# Mutating a minibinder against an archaeal PRC-barrel protein

The target is a PRC-barrel domain-containing protein from Archaea.

Target sequence: MVLELNVTERKDVITKDGKKIGTLIGANVDTKTWTVLTLVVEVFKEVIEDLKIKKSVLKAPKITLKTDIVSVVGDVVQLSVDIKELKDYI

Starting binder: SSEYIDLEIDLKTGVARVEDETAKGVSILRAEKDPDSDIYILQFLFVDPKTGAGLPLSISFDLDKKSVNGLTVVEREEKDGKLKLRLKVDSD

Folding the sequences together gives this model.
Amino acid sequence: MVLELNVTERKDVITKDGKKIGTLIGANVDTKTWTVLTLVVEVFKEVIEDLKIKKSVLKAPKITLKTDIVSVVGDVVQLSVDIKELKDYI
Amino acid sequence: SSEYIDLEIDLKTGVARVEDETAKGVSILRAEKDPDSDIYILQFLFVDPKTGAGLPLSISFDLDKKSVNGLTVVEREEKDGKLKLRLKVDSD
């Protein structure tokens, strides 16, 4: 079973090619293993267009990212892929 | 097959444990009650196995059997300074 947890501090999410795509707002956790499955990221409008994500008219769009592409979690979340590759990990 | 989380909270220290699970990626679990409400905040630290960096995460629930954040307290027992809770995880 999966539970969405919130971050205690929002962190910027930055691609390998240095593009800020949004902010980390949470994570999906498996409550059987207590492991992080995906990160929940609130993304900028421009990133939605680049990723060709269907957006909600009235809500800030959220995506989930596989942890495979997370290089570092520190003051920022550093991804190991360029923005062009990001859609393959949503 | 049950969609429940069983917790025990030490009311003196705020240290909490998930009774039927050993968390592999969780280093710290605490529970703190808001002094002015029946809301508890569960605080986790998930450690990134690649870097060793911690990711602090949290979720709130209400002791009054209201559904908050997909969690509902369905059983509670306070004994010997411990609060035992069963939280139902909403299926949708």

All structures and binding outcomes here are computed by a model, and none is measured.

1. The first design changes the binder's I to Q at position 5 and F to H at 46. It is predicted to perform far worse than the starting design, our running best. I5 rests against target W34, while Q5 only grazes it. F46 spans target L5, V29, W34 and V36, but H46 keeps only V36 and adds T35. Both mutations put polar groups on a greasy surface, a likely cost.

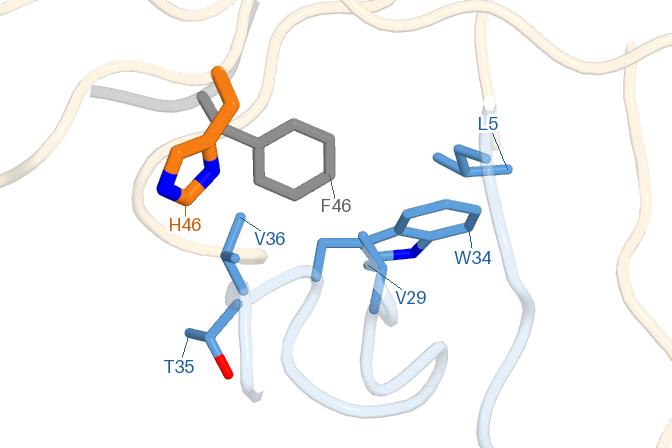
F to H at position 46 near target L5, V29, W34, T35 and V36, with the old side chain gray, the new one orange and target residues blue. The close-ups each come from a single predicted structure, whose polar contacts are dashed; a bond that most other predictions lack is treated as absent in the text.

2. Next come E to R at position 3, E to H at 21 and D to H at 48. According to the prediction, this variant binds worse than the running best. R3 still lies against target M1, H21 reaches target W34, and H48 brushes target T67 and V70. These contacts don't explain the decline.

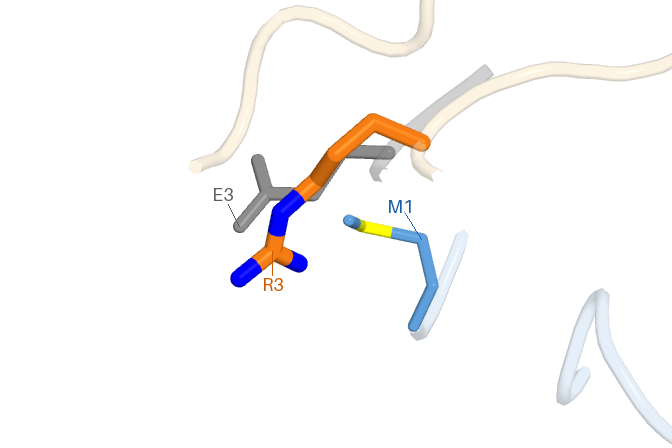
E to R at position 3, with target M1.

3. This design combines E to Y at position 3, L to R at 57 and S to A at 58. Modelled with the target, it seems a much weaker binder, with no reliable placement. Binder L57 normally sits against target L5, V7 and A27, a nonpolar patch that probably suits arginine poorly. Binder S58 hydrogen-bonds to target N6 backbone to backbone, which alanine could in principle also do.

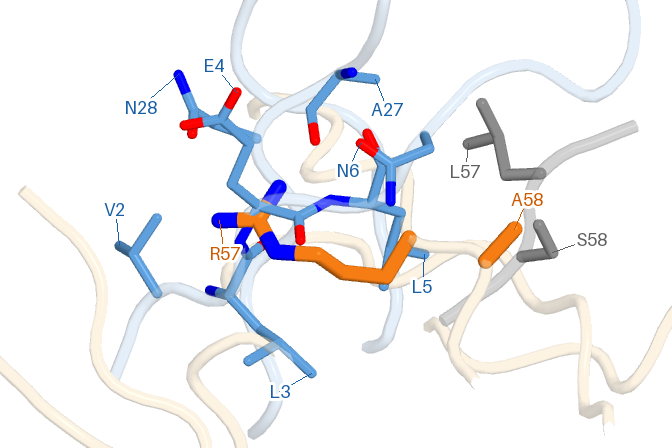
L to R at position 57 and S to A at 58, laid onto the earlier design's pose near target L5, N6 and A27.

4. F to Y at position 44, F to L at 46 and L to Y at 57 probably impair binding severely. The model cannot dock this variant with confidence. All three original residues touch target L5, and both phenylalanines also meet target W34, so reshaping them together may spoil the fit.

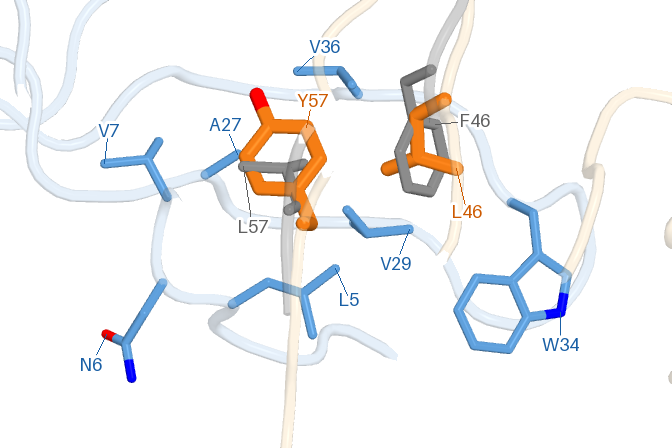
L to Y at position 57 and F to L at 46, near target L5, V7, W34 and V36.

5. V to I at position 18, A to N at 53 and N to D at 69, versus the running best: predicted stronger. A53 only skims target V73, whereas N53 lies against V72 and V73 and hydrogen-bonds to the backbone of target S71 and V73. Its amide suits a strand's exposed backbone, a plausible source of the gain, though it is not tested alone. I18 stays on target W34, D69 lightly touches target L3 and N6, and binder L55 gains target V36. All three mutations carry forward.

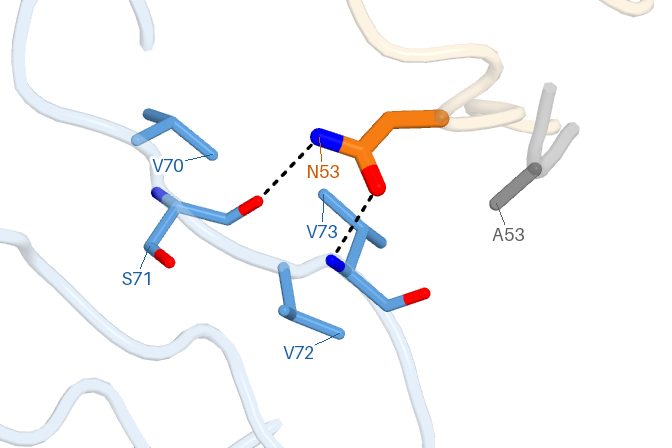
A to N at position 53, beside target S71, V72 and V73.

6. With N to V at position 53 and L to Y at 57, the design is predicted to perform far worse than the running best. Valine still meets target V73 but has no amide to make the hydrogen bonds. Y57 keeps leucine's partners, though its bulk may fit them less well. Binder L55 loses target V36, and a new salt bridge from binder K50 to target D68 does not rescue the design.

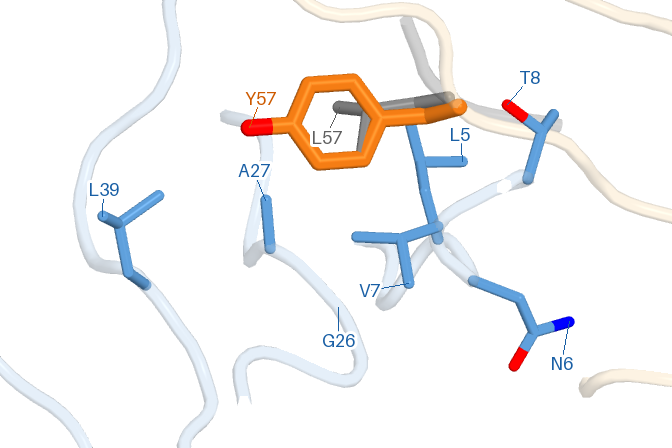
L to Y at position 57, near target L5, V7 and A27.

7. Here the mutations are F to W at position 46, P to E at 56 and L to K at 57. The prediction has this variant binding far worse, and its position on the target is uncertain. Binder P56 had leaned on target T8 and shared a backbone hydrogen bond with it. Two new charges and a larger ring may be more than this largely nonpolar surface accepts.

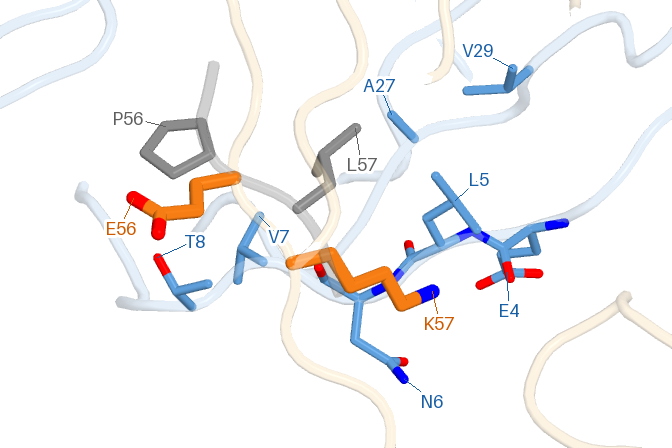
L to K at position 57 and P to E at 56, laid onto the earlier design's pose near target L5, V7 and T8.

8. This design carries A to D at position 23, F to H at 46 and L to Y at 57. In the modelled complex it appears much weaker, and no dependable pose emerges. A23 has only a light contact with target W34 to lose, so suspicion falls on H46 and Y57, both seen in earlier large drops.

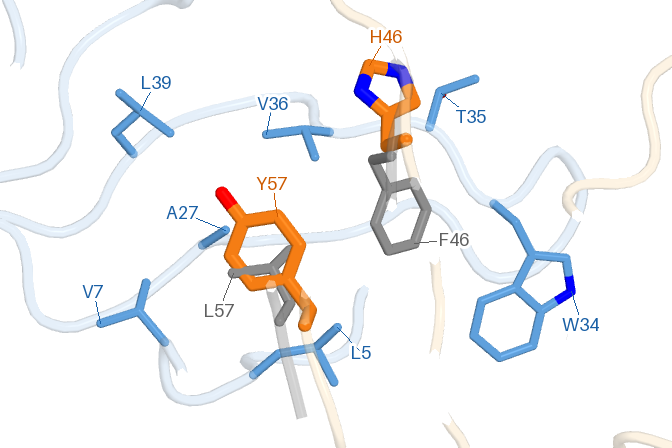
L to Y at position 57 and F to H at 46, near target L5, V7, W34 and V36.

9. I to F at position 18, L to V at 57 and L to T at 71 probably weaken binding greatly. F18 stays on target W34, but the shorter V57 trades target A27 for N6, and T71 scarcely reaches target L3, which leucine covered. Binder T22 also loses a hydrogen bond to the backbone of target K32. Thinner hydrophobic packing is a reasonable explanation.

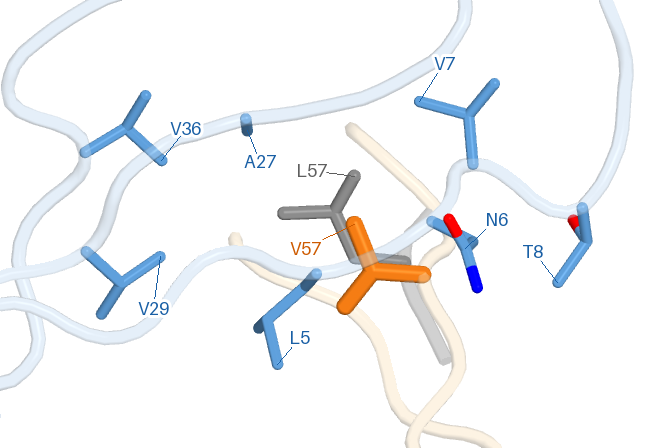
L to V at position 57, near target L5, N6, V7 and A27.

10. T to P at position 22 and D to N at 69, versus the running best: predicted about equivalent, so neither is kept. Proline gives up the hydrogen bond to target K32 and just brushes target T33 and W34, while N69 remains at the fringe of target L3. Neither that bond nor the charge at 69 looks essential.

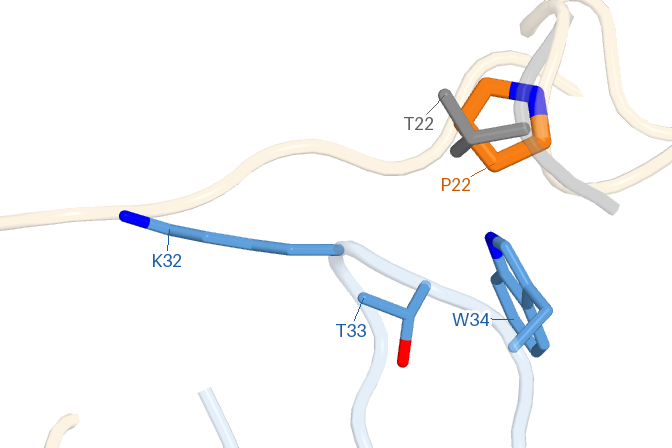
T to P at position 22, beside target K32, T33 and W34.

11. With K to R at position 24 and F to I at 44, predicted performance is on par with the running best, which stays. Neither residue at 24 holds a target contact. I44 loses phenylalanine's contacts with target L5 and W34, but binder I59 shifts from target L3 to W34 and binder Q43 meets target T8, perhaps compensating.

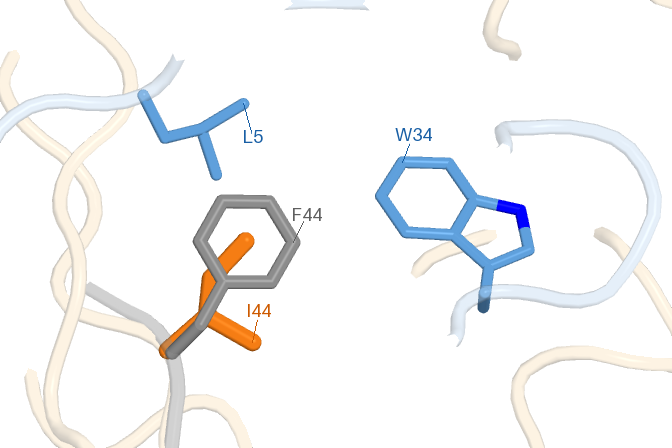
F to I at position 44, with target L5 and W34.

12. Now come G to V at position 25, L to Q at 57 and S to T at 58. The model predicts far worse binding and settles on no trustworthy arrangement. G25 is only a marginal neighbor of target W34. The likelier trouble is glutamine's polar amide replacing the leucine against target L5, V7 and A27.

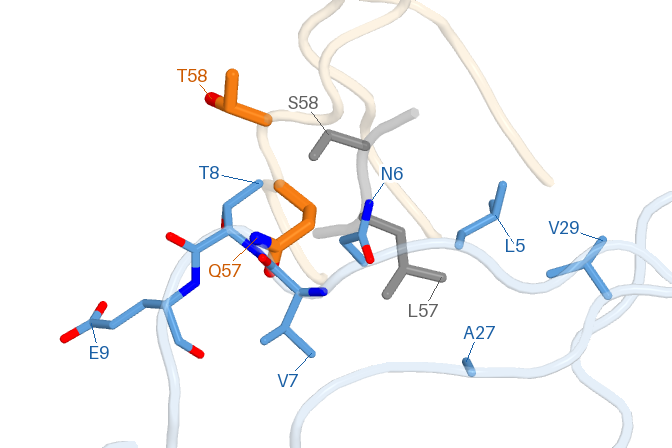
L to Q at position 57 and S to T at 58, laid onto the earlier design's pose near target L5, N6 and V7.

13. The variant with F to Y at position 46, L to S at 57 and D to E at 69 is seemingly a far weaker binder when modelled. Its docking is unresolved, so new contacts can't be read. Serine is probably too small and polar to cover leucine's patch, and tyrosine adds a hydroxyl to a ring with hydrophobic neighbors.

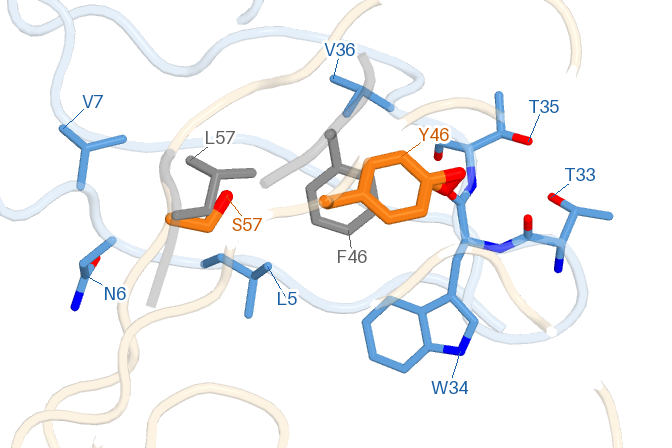
L to S at position 57 and F to Y at 46, near target L5, V7, W34 and V36.

14. E to A at position 21 and G to D at 25 probably improve binding, and both join the running best. A21 lightly touches target W34, where glutamate had no lasting contact, and D25 skims target T35 as well as W34. Binder T22 loses its bond to target K32. Such faint contacts don't explain the gain, though the binder's loop may sit better.

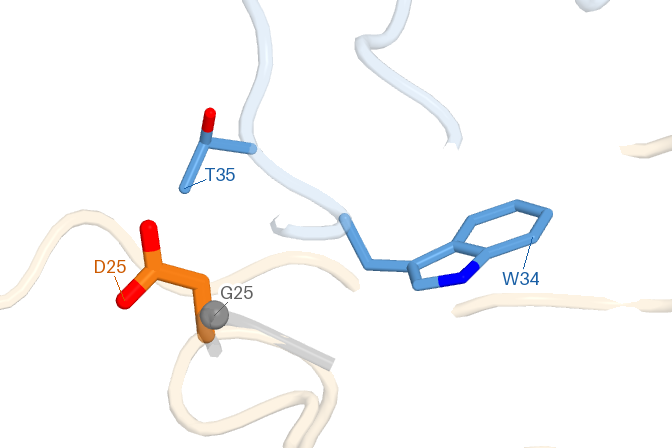
G to D at position 25, beside target W34 and T35.

15. D to V at position 25, G to A at 54 and L to I at 57, versus the running best: predicted much weaker. V25 drops the light touch on target T35, and A54, like glycine, hardly meets target V73. I57 keeps target L5 but loses V7 and A27, suggesting that branching matters as well as greasiness. Binder A21 and Q43 gain contacts, but binder A23 leaves target W34, and F44 leaves both L5 and W34.

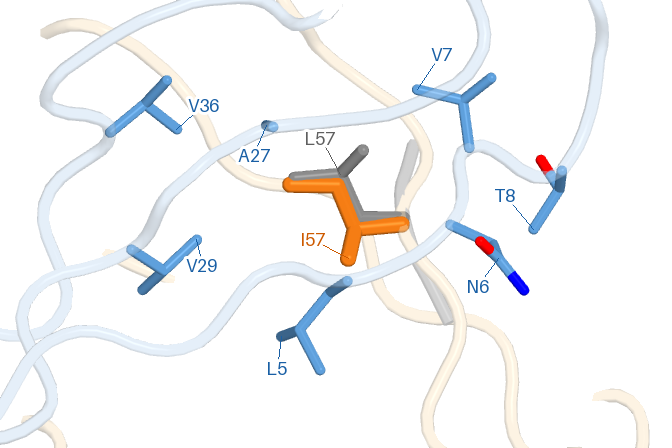
L to I at position 57, near target L5, V7 and A27.

16. With F to P at position 44 and I to V at 59, predicted performance falls far below the running best. P44 keeps target L5 but loses W34, while V59 retains target L3 and L5. Binder F46 loses target L5, and binder N53 loses both hydrogen bonds. Since isoleucine was tolerated at 44, proline may be distorting the strand, as it lacks a backbone NH.

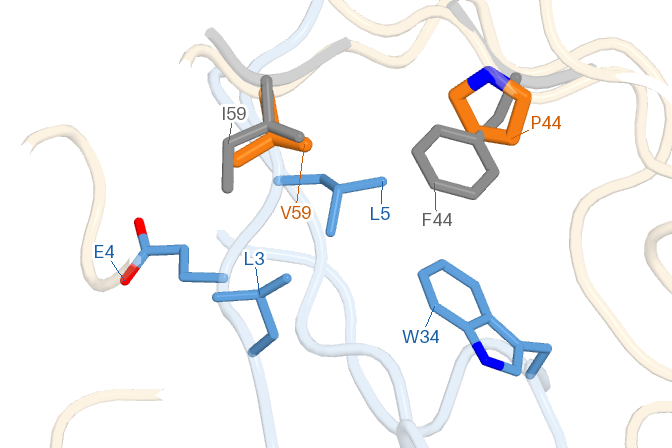
I to V at position 59 and F to P at 44, near target L3, L5 and W34.

17. This design has I to V at both positions 18 and 59. According to the prediction, it binds worse than the running best. V18 still meets target W34, but V59 holds only target L5 and loses L3. Each mutation removes one carbon, which may loosen the packing.

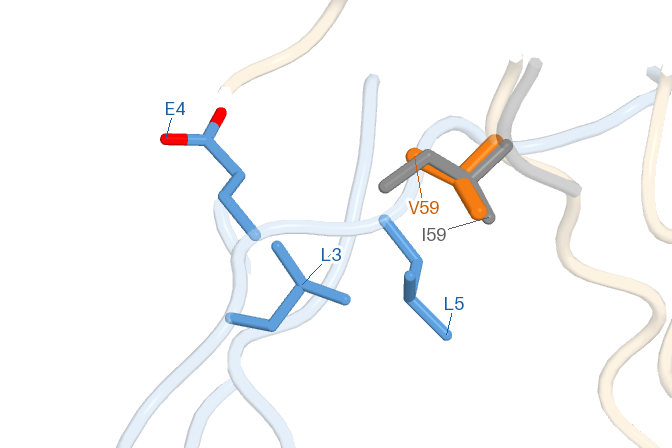
I to V at position 59, beside target L3, E4 and L5.

18. Modelled with V to I at position 26 and D to N at 92, the binder seems about as strong as before, so neither is kept. I26 sits more fully against target W34 than valine does, while position 92 stays off the interface. Extra contact here brings no evident benefit.

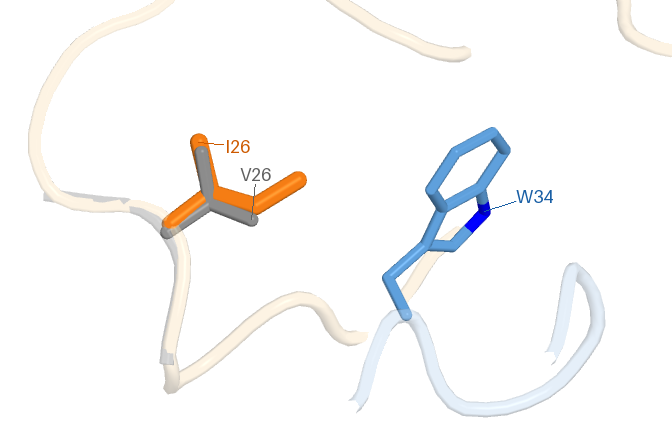
V to I at position 26, with target W34.

The best design overall is design 14, which has a confidently modelled interface and is predicted to bind better than the start. It carries V to I at position 18, E to A at 21, G to D at 25, A to N at 53 and N to D at 69.

Final binder: SSEYIDLEIDLKTGVARIEDATAKDVSILRAEKDPDSDIYILQFLFVDPKTGNGLPLSISFDLDKKSVDGLTVVEREEKDGKLKLRLKVDSD

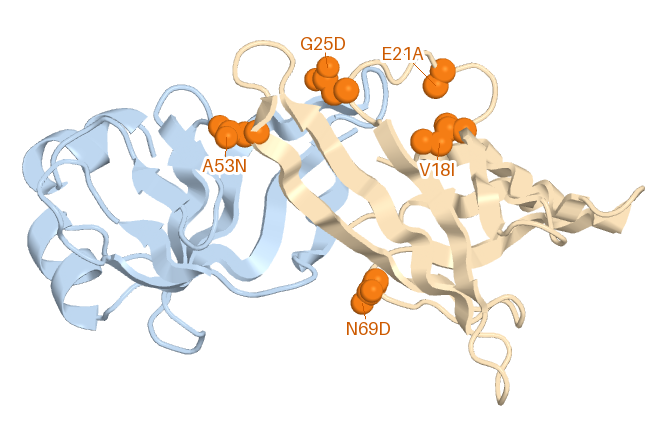
The final complex, with the target pale blue, the binder pale orange and side chains that differ from the start as orange spheres.

The predictions favor a hydrophobic center built on binder L57, against target L5, V7 and A27, and binder F46, against target L5, V29, W34 and V36. Every design that replaces either drops sharply, although always with other mutations present. Around them, the favored binder has isoleucines at 5 and 18 on target W34, with I59 and L71 covering target L3. Position 44 accepts phenylalanine or isoleucine.

The favored polar contacts go to the target's backbone: binder P56 and S58 pair with target T8 and N6, and the small amide of binder N53 reaches target S71 and V73. The loop beside target W34 is more forgiving, and does best with A21 and D25 together. The predictions argue against charged, polar or reshaped side chains at 46 and 57, shorter ones at 59 and 71, and proline in the strand at 44.